User: My target is a terminase from Eubacteriales: MSGNLVKKGQVGALQTLENFIFQTGLENVKTSINTKTGTASITGSKDGYQYTTTVKREKHGVVQTQASFETNLGKEALISQVKQLLKEGYRQREVADMLGISQSLVSKYSRY

My starting design is a 67-residue minibinder: QIIKRYFISEKAYLKFFELILNFPGYIEEAKKNQEDPDEAIQNVLAALLSPLLEELEKSGENYKYEQ

Here is the predicted structure of the unmutated complex.
Amino acid sequence: MSGNLVKKGQVGALQTLENFIFQTGLENVKTSINTKTGTASITGSKDGYQYTTTVKREKHGVVQTQASFETNLGKEALISQVKQLLKEGYRQREVADMLGISQSLVSKYSRY
Amino acid sequence: QIIKRYFISEKAYLKFFELILNFPGYIEEAKKNQEDPDEAIQNVLAALLSPLLEELEKSGENYKYEQ
Repeated sequence: MSGNLVKKGQVGALQTLENFIFQTGLENVKTSINTKTGTASITGSKDGYQYTTTVKREKHGVVQTQASFETNLGKEALISQVKQLLKEGYRQREVADMLGISQSLVSKYSRY
Repeated sequence: QIIKRYFISEKAYLKFFELILNFPGYIEEAKKNQEDPDEAIQNVLAALLSPLLEELEKSGENYKYEQ
């Protein structure tokens, strides 16, 4: 169990985010904030789609990424989707998060 | 689909989110106009992640949560 780092400002910002997430109806939510890389992301699923929202501080500014992908693809369509995202330069962990599948499955599908 | 937005500075980035937070009912208006409400939800999520990232950067701490 993680997420025990709490200061007063962190509590307010975290509570606001959690309250909004609850109102959205997103399921299987994962939130990750890495201060060494300047990256914050949240993934969740709703109505047959997997959503990923990312904010990343870069040397040239800030990049915001929004991804949405259907979750109930047939095997061949999913393999094609995995290969397409890897070809675009996403790492296997990123592909797994965006598609809502395991990294091991991404690795398996990358070799077809 | 993947949508990327590039902000040339932190100032431009904060200005974008200021506009979102100053629009009461932003998501409801997107639904009313038959715009993609999921894009609007993701914009609000990004706007809420930003202050959390800023606060955690002050302490150098990371955060993870899995539902």

How does it sit on the target?

Model: Its third helix lies across the target's sheet and the helix carrying target Phe20. Its first strand pairs with the target strand around Gln64, and its last with the one around Ile33. All structures and binding outcomes here are computational estimates, and none has been measured.

User: Would the binder with Ile2→Ser and Ser50→Val bind more weakly than the start, or more strongly?

Model: More strongly, the prediction says, so both edits carry forward. Ser2 trades nonpolar contacts for hydrogen bonds to target Ser68. In the third helix, Ser50 only grazes target Val55, whereas Val50 nestles against target Val55 and Val62, a sensible hydrophobic match. Either edit could be responsible.

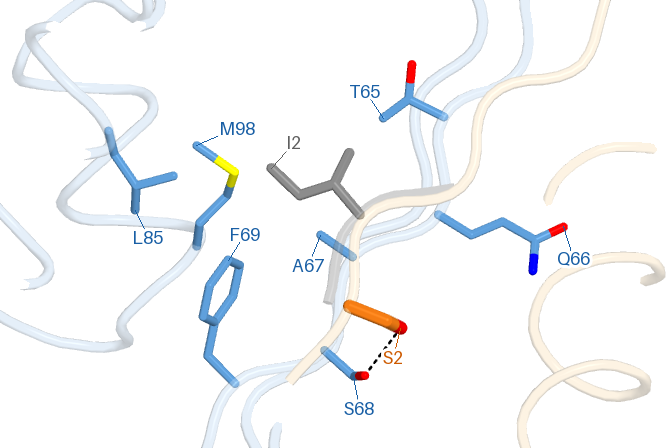
Ile2→Ser near target Ala67, Ser68 and Phe69, with the old side chain gray, the new one orange and target residues blue. Here and below, any dashes link polar atoms that lie close in one sampled model; the discussion ignores those that don't recur across predictions.

User: Does Leu48→Ile leave affinity intact?

Model: Predicted affinity actually increases, and the edit is kept. This third-helix residue still meets target Leu17 and Phe20 and now reaches target Thr16, suggesting that isoleucine's branching fits that helix better.

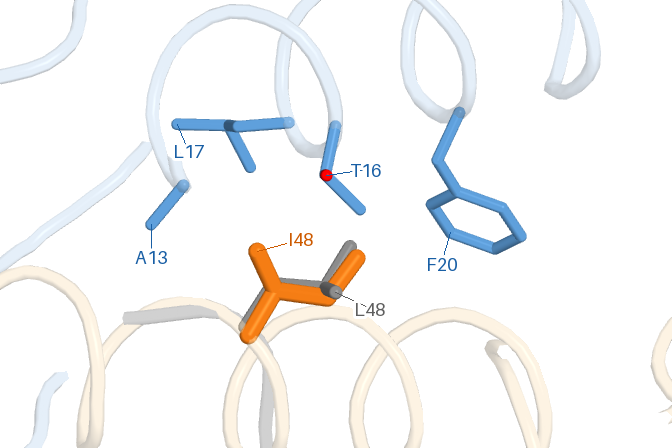
Leu48→Ile beside target Thr16, Leu17 and Phe20.

User: How do Ile8→Ser and Glu66→Asp look for binding?

Model: Poor; modelled binding deteriorates sharply. Position 8 loses its backbone hydrogen bond to target Val62 and the binder shifts, while Asp66 still touches target Lys30. Disturbed pairing of the first strand is plausible, but neither edit is isolated.

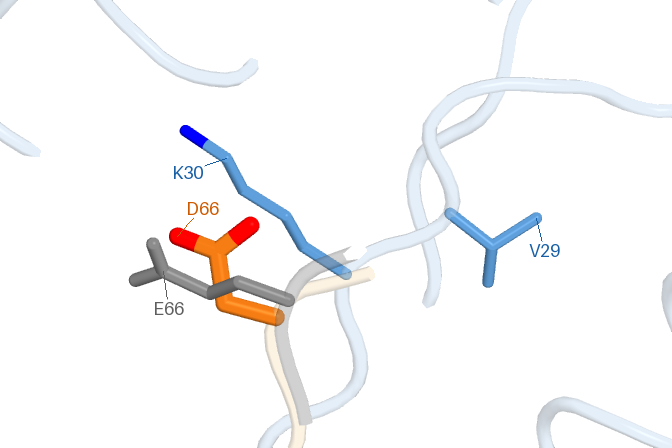
Glu66→Asp beside target Val29 and Lys30.

User: Is binding impaired by Glu39→Val?

Model: Yes, severely, in the prediction. Either side chain only brushes target Gln66, so the contacts don't explain it. Valine may suit the third helix less well.

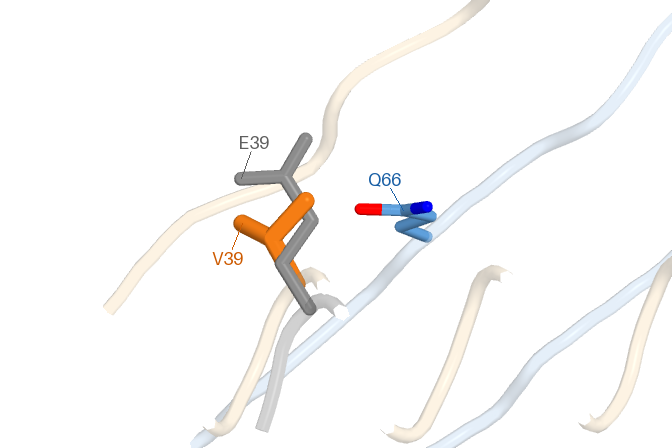
Glu39→Val near target Gln66.

User: Would ordering Arg5→Lys with Asp38→Met give me a better binder?

Model: No, an equivalent one is expected, so neither is kept. Position 5 moves from target Val63 to Thr65. Met38 stays against target Tyr51 but gives up aspartate's hydrogen bond to it.

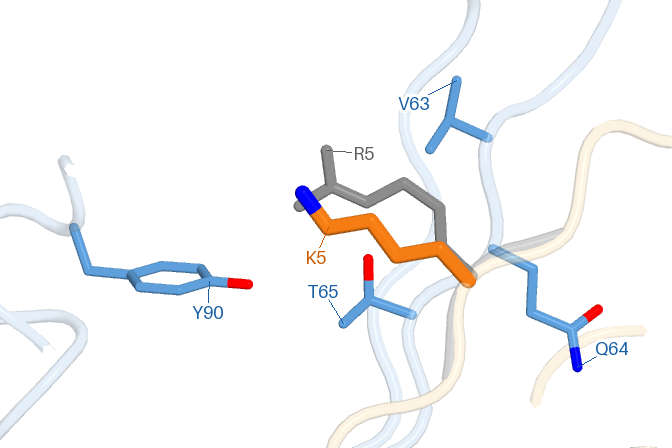
Arg5→Lys near target Val63 and Thr65.

User: Is Leu52→Ala predicted to improve on the best design so far?

Model: No, it is roughly equal, and leucine stays. Alanine still touches target Ala13 and Leu14 but loses target Ile33. The binder's neighbouring Leu53 picks up that contact, perhaps compensating.

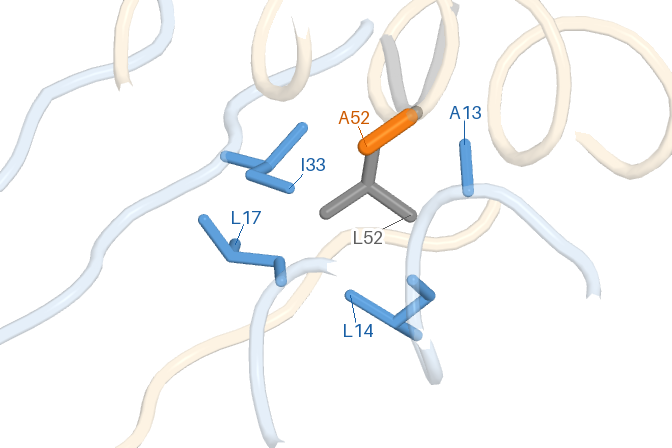
Leu52→Ala among target Ala13, Leu14 and Ile33.

User: Would Ile27→Val make binding weaker or stronger?

Model: Probably neither; predicted binding is about equal, so isoleucine remains. Both reach target Phe20 from the second helix, where the smaller hydrophobic group apparently suffices.

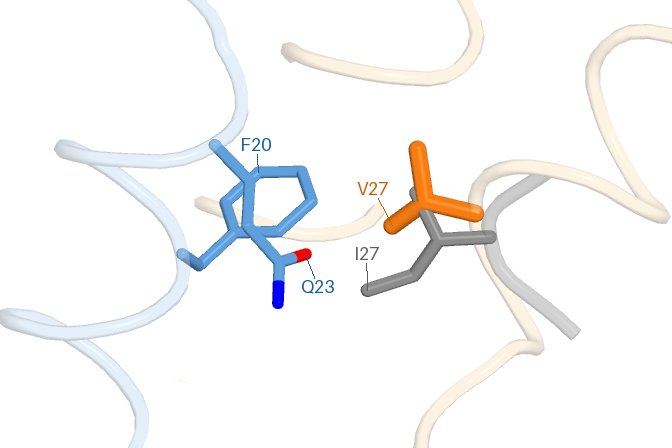
Ile27→Val beside target Phe20 and Gln23.

User: Do Phe17→Trp and Lys31→Trp leave affinity intact?

Model: No, computed affinity drops steeply. Position 17, in the first helix, lets go of target Thr16, and Trp31, previously a lysine free of the target, merely skims target Lys46. The salt bridge from binder Glu10 to target Arg57 also disappears. Either bulky ring might unsettle the binder's helices.

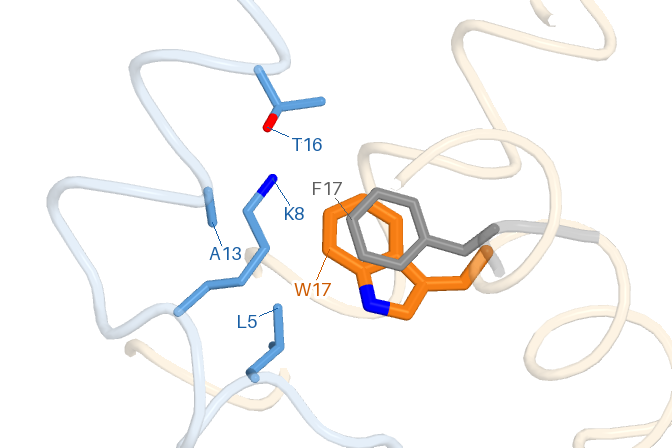
Phe17→Trp near target Ala13 and Thr16.

User: How do Asp38→Asn and Glu66→Ala look?

Model: Unremarkable, with predicted binding unchanged, and neither is adopted. Asn38 preserves the hydrogen bond to target Tyr51, while Ala66 largely withdraws from target Lys30. Neither negative charge seems essential.

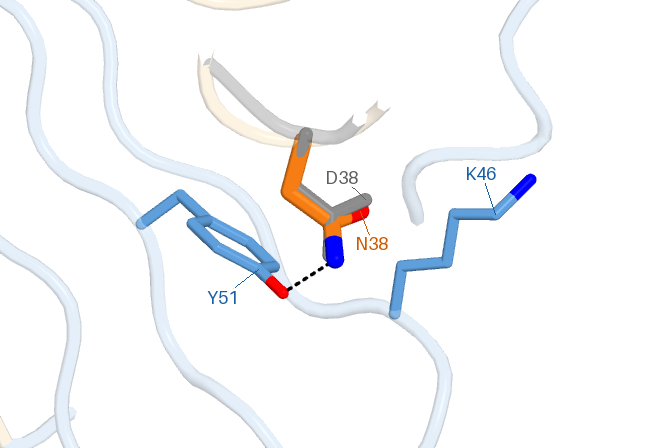
Asp38→Asn near target Lys46 and Tyr51.

User: Is binding impaired by Tyr13→His?

Model: Yes, a large loss is predicted. From the first helix, Tyr13 rests against target Val62 and Gln64 and hydrogen-bonds to the latter. Histidine makes no lasting contact, probably because it lacks the reach of tyrosine's ring and hydroxyl.

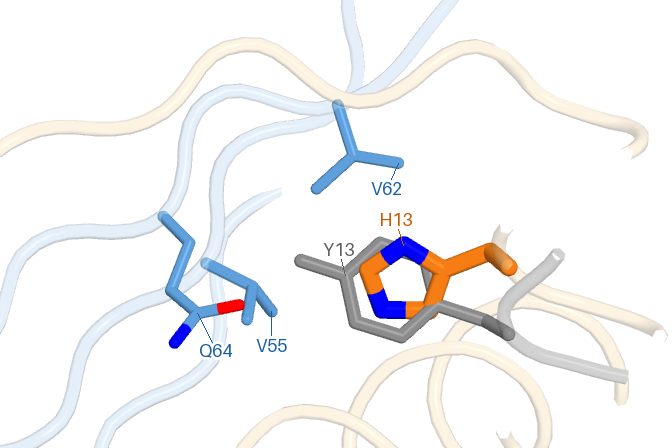
Tyr13→His near target Val62 and Gln64.

User: Would Phe7→Met with Ile41→Trp give me a better binder?

Model: No, a worse one is expected. Met7 keeps most of phenylalanine's partners, swapping target His60 for Glu58. Trp41 retains target Phe20 but exchanges target Thr24 for Leu26 and Tyr51, while binder Gln42 loses that tyrosine. Crowding there or the missing ring at position 7 could be the cause.

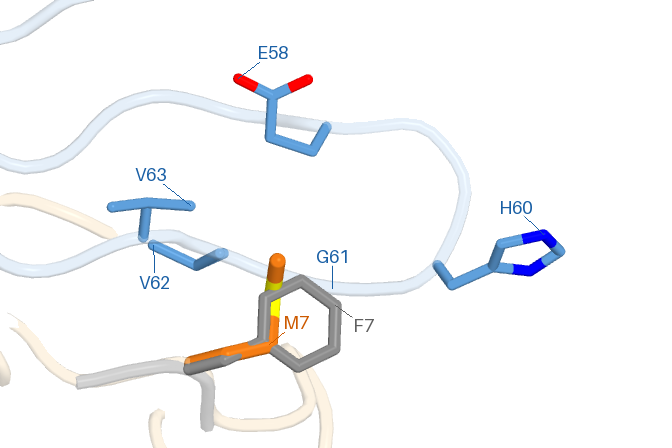
Phe7→Met beside target Glu58, His60 and Val62.

User: Is Glu10→Arg predicted to be an improvement?

Model: No, a big step backward. Glu10, in the first helix, forms a salt bridge with target Arg57. The edit puts positive charge beside positive charge, likely turning attraction into repulsion.

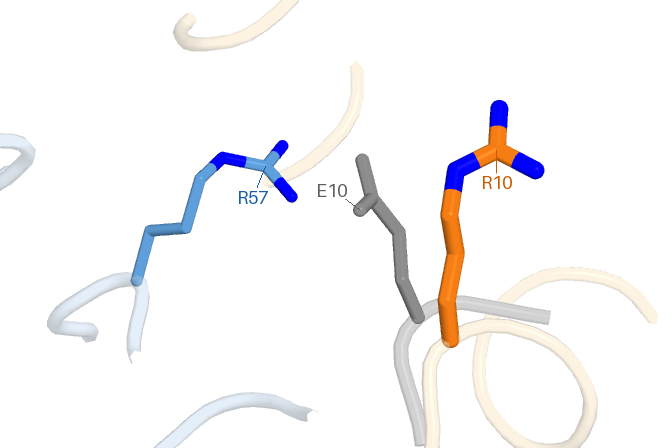
Glu10→Arg near target Arg57.

User: Would the Ala46→Asp variant bind more weakly or more strongly?

Model: Far more weakly, by prediction. Ala46 tucks against target Gln64 from the middle of the third helix. With aspartate the binder sits differently, and that residue only grazes target Ile21. The original site probably cannot accommodate a larger, charged group.

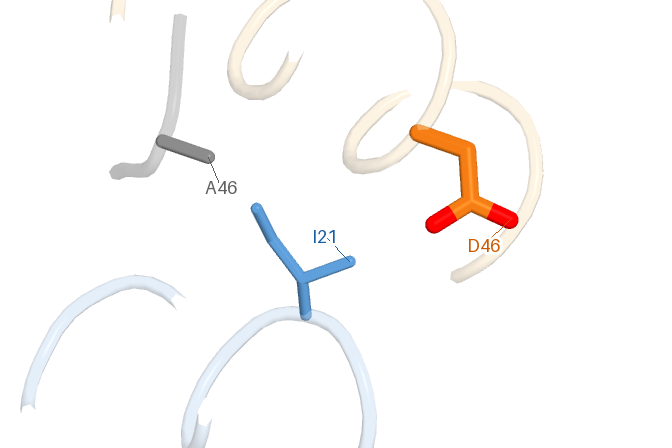
Ala46→Asp near target Ile21, with the old binder laid onto the new pose.

User: Does Leu56→Thr leave affinity intact?

Model: No, modelled affinity falls greatly. Threonine keeps the contact with target Ile33 and adds a hydrogen bond to target Gln10, but binder Glu10 loses its salt bridge and binder Phe7 some of its packing. A shorter, polar residue may seat the end of the third helix less well.

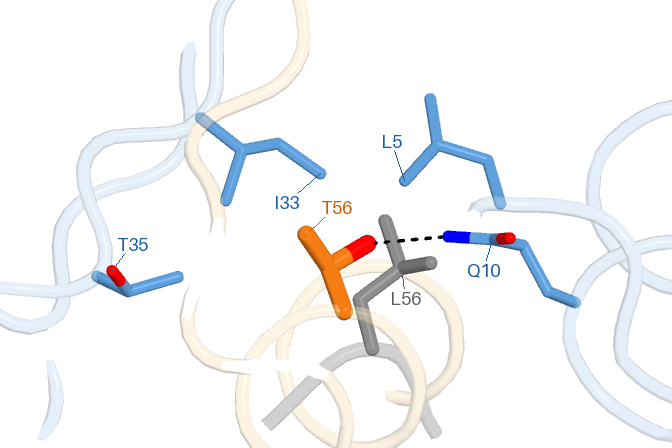
Leu56→Thr near target Gln10 and Ile33.

User: How does Val50→Arg look for binding?

Model: Very poor; predicted binding deteriorates badly. Arginine keeps target Val62 but loses target Val55, and binder Tyr13 parts from target Gln64. A long, charged side chain seems ill suited to this hydrophobic patch.

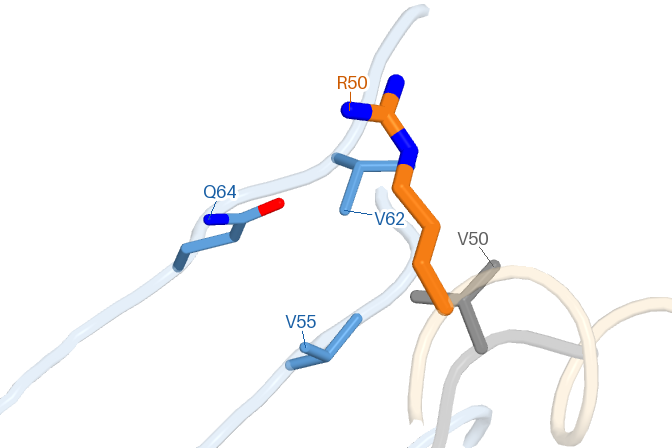
Val50→Arg among target Val55, Val62 and Gln64.

User: Is binding impaired by Tyr6→Trp with Asn62→Arg?

Model: Yes, it is predicted to suffer heavily. Tyr6 pairs by its backbone with target Gln64 and leans on target Gln66, while Asn62 hydrogen-bonds from a loop to target Thr35. The variant cannot be placed reliably, so its contacts are unknown and neither edit can be singled out.

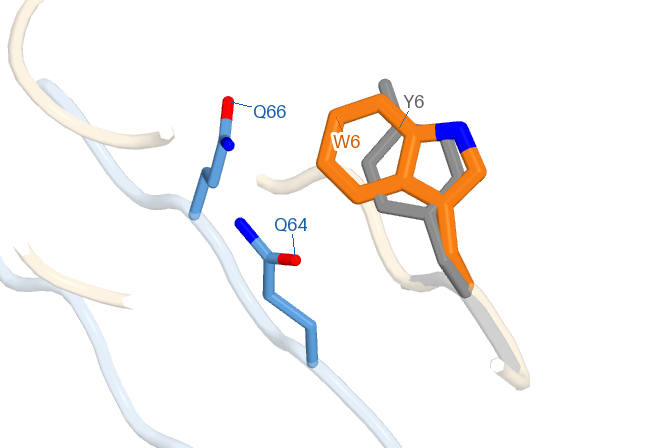
Tyr6→Trp near target Gln64 and Gln66.

User: Would ordering Ile8→Tyr get me a better binder?

Model: No, the computed result is equivalent, so isoleucine stays. The hydrogen bond to target Val62 survives. It belongs to the backbone, and both residues favor strands, which may explain the tolerance.

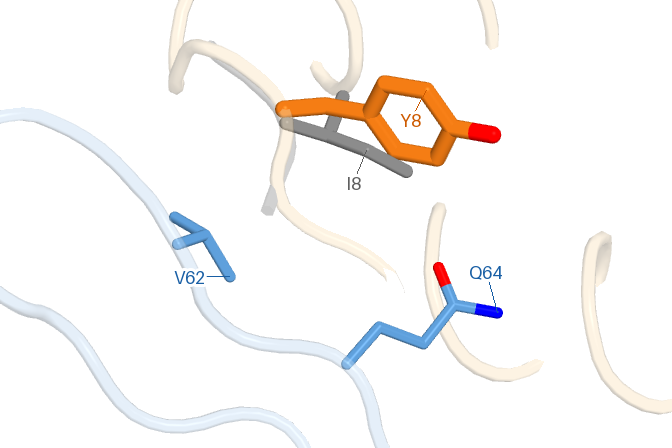
Ile8→Tyr beside target Val62 and Gln64.

User: Are Leu52→Arg and Tyr63→Lys predicted to improve on the best design so far?

Model: No, they are a major setback. Leu52 and Tyr63 both cover target Leu14 and Ile33, and Tyr63 pairs with the latter's backbone. Their replacements scarcely reach the target. Charge probably suits this nonpolar surface badly, though each edit's share is unclear.

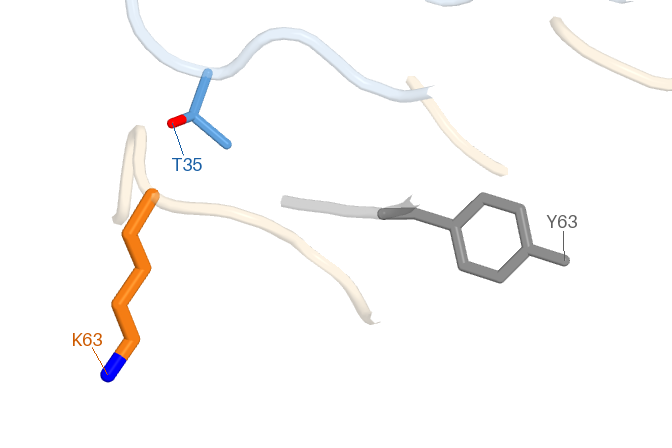
Tyr63→Lys near target Thr35, with the old binder laid onto the new pose.

User: Would Glu57→Tyr with Glu66→Asp weaken binding or strengthen it?

Model: Weaken it greatly, according to the prediction. Tyr57 touches target Arg57 but forfeits glutamate's salt bridge to it and the contact with target Thr35. Asp66 stays against target Lys30. The lost charge pair is a plausible cause, but Glu66→Asp is never tested alone.

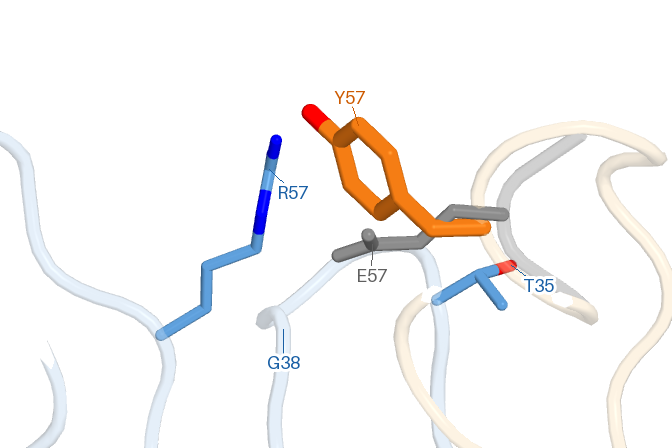
Glu57→Tyr near target Thr35 and Arg57.

User: Which design comes out best overall?

Model: The one carrying Ile2→Ser, Leu48→Ile and Ser50→Val: QSIKRYFISEKAYLKFFELILNFPGYIEEAKKNQEDPDEAIQNVLAAILVPLLEELEKSGENYKYEQ

It is predicted to bind far better than the start, with a confidently modelled interface.

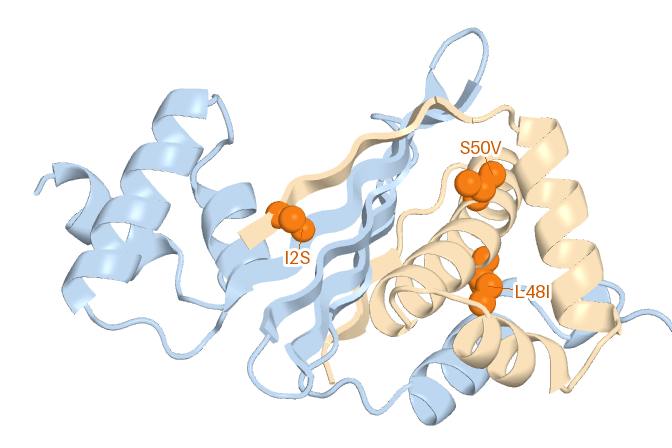
The final complex, with the target pale blue, the binder pale orange and side chains that differ from the start as orange spheres.

User: What does this target want from a binder?

Model: The predictions favor a hydrophobic helix face flanked by paired strands. On that face, they favor Ile48 against the target's Phe20 helix, Val50 against target Val55 and Val62, a small Ala46 and a nonpolar Leu56. Around it, they support keeping the binder's aromatic Tyr13, its acidic Glu10 and probably Glu57 beside target Arg57, and backbone pairing through binder positions 2, 4, 6, 8, 63 and 65.

Binder positions 27 and 52 tolerate smaller nonpolar residues, and 38 need not be charged. The predictions argue against charge on the hydrophobic face, a positive residue facing target Arg57, and valine at binder position 39. Every candidate with an added tryptophan also fares worse, though always alongside another edit.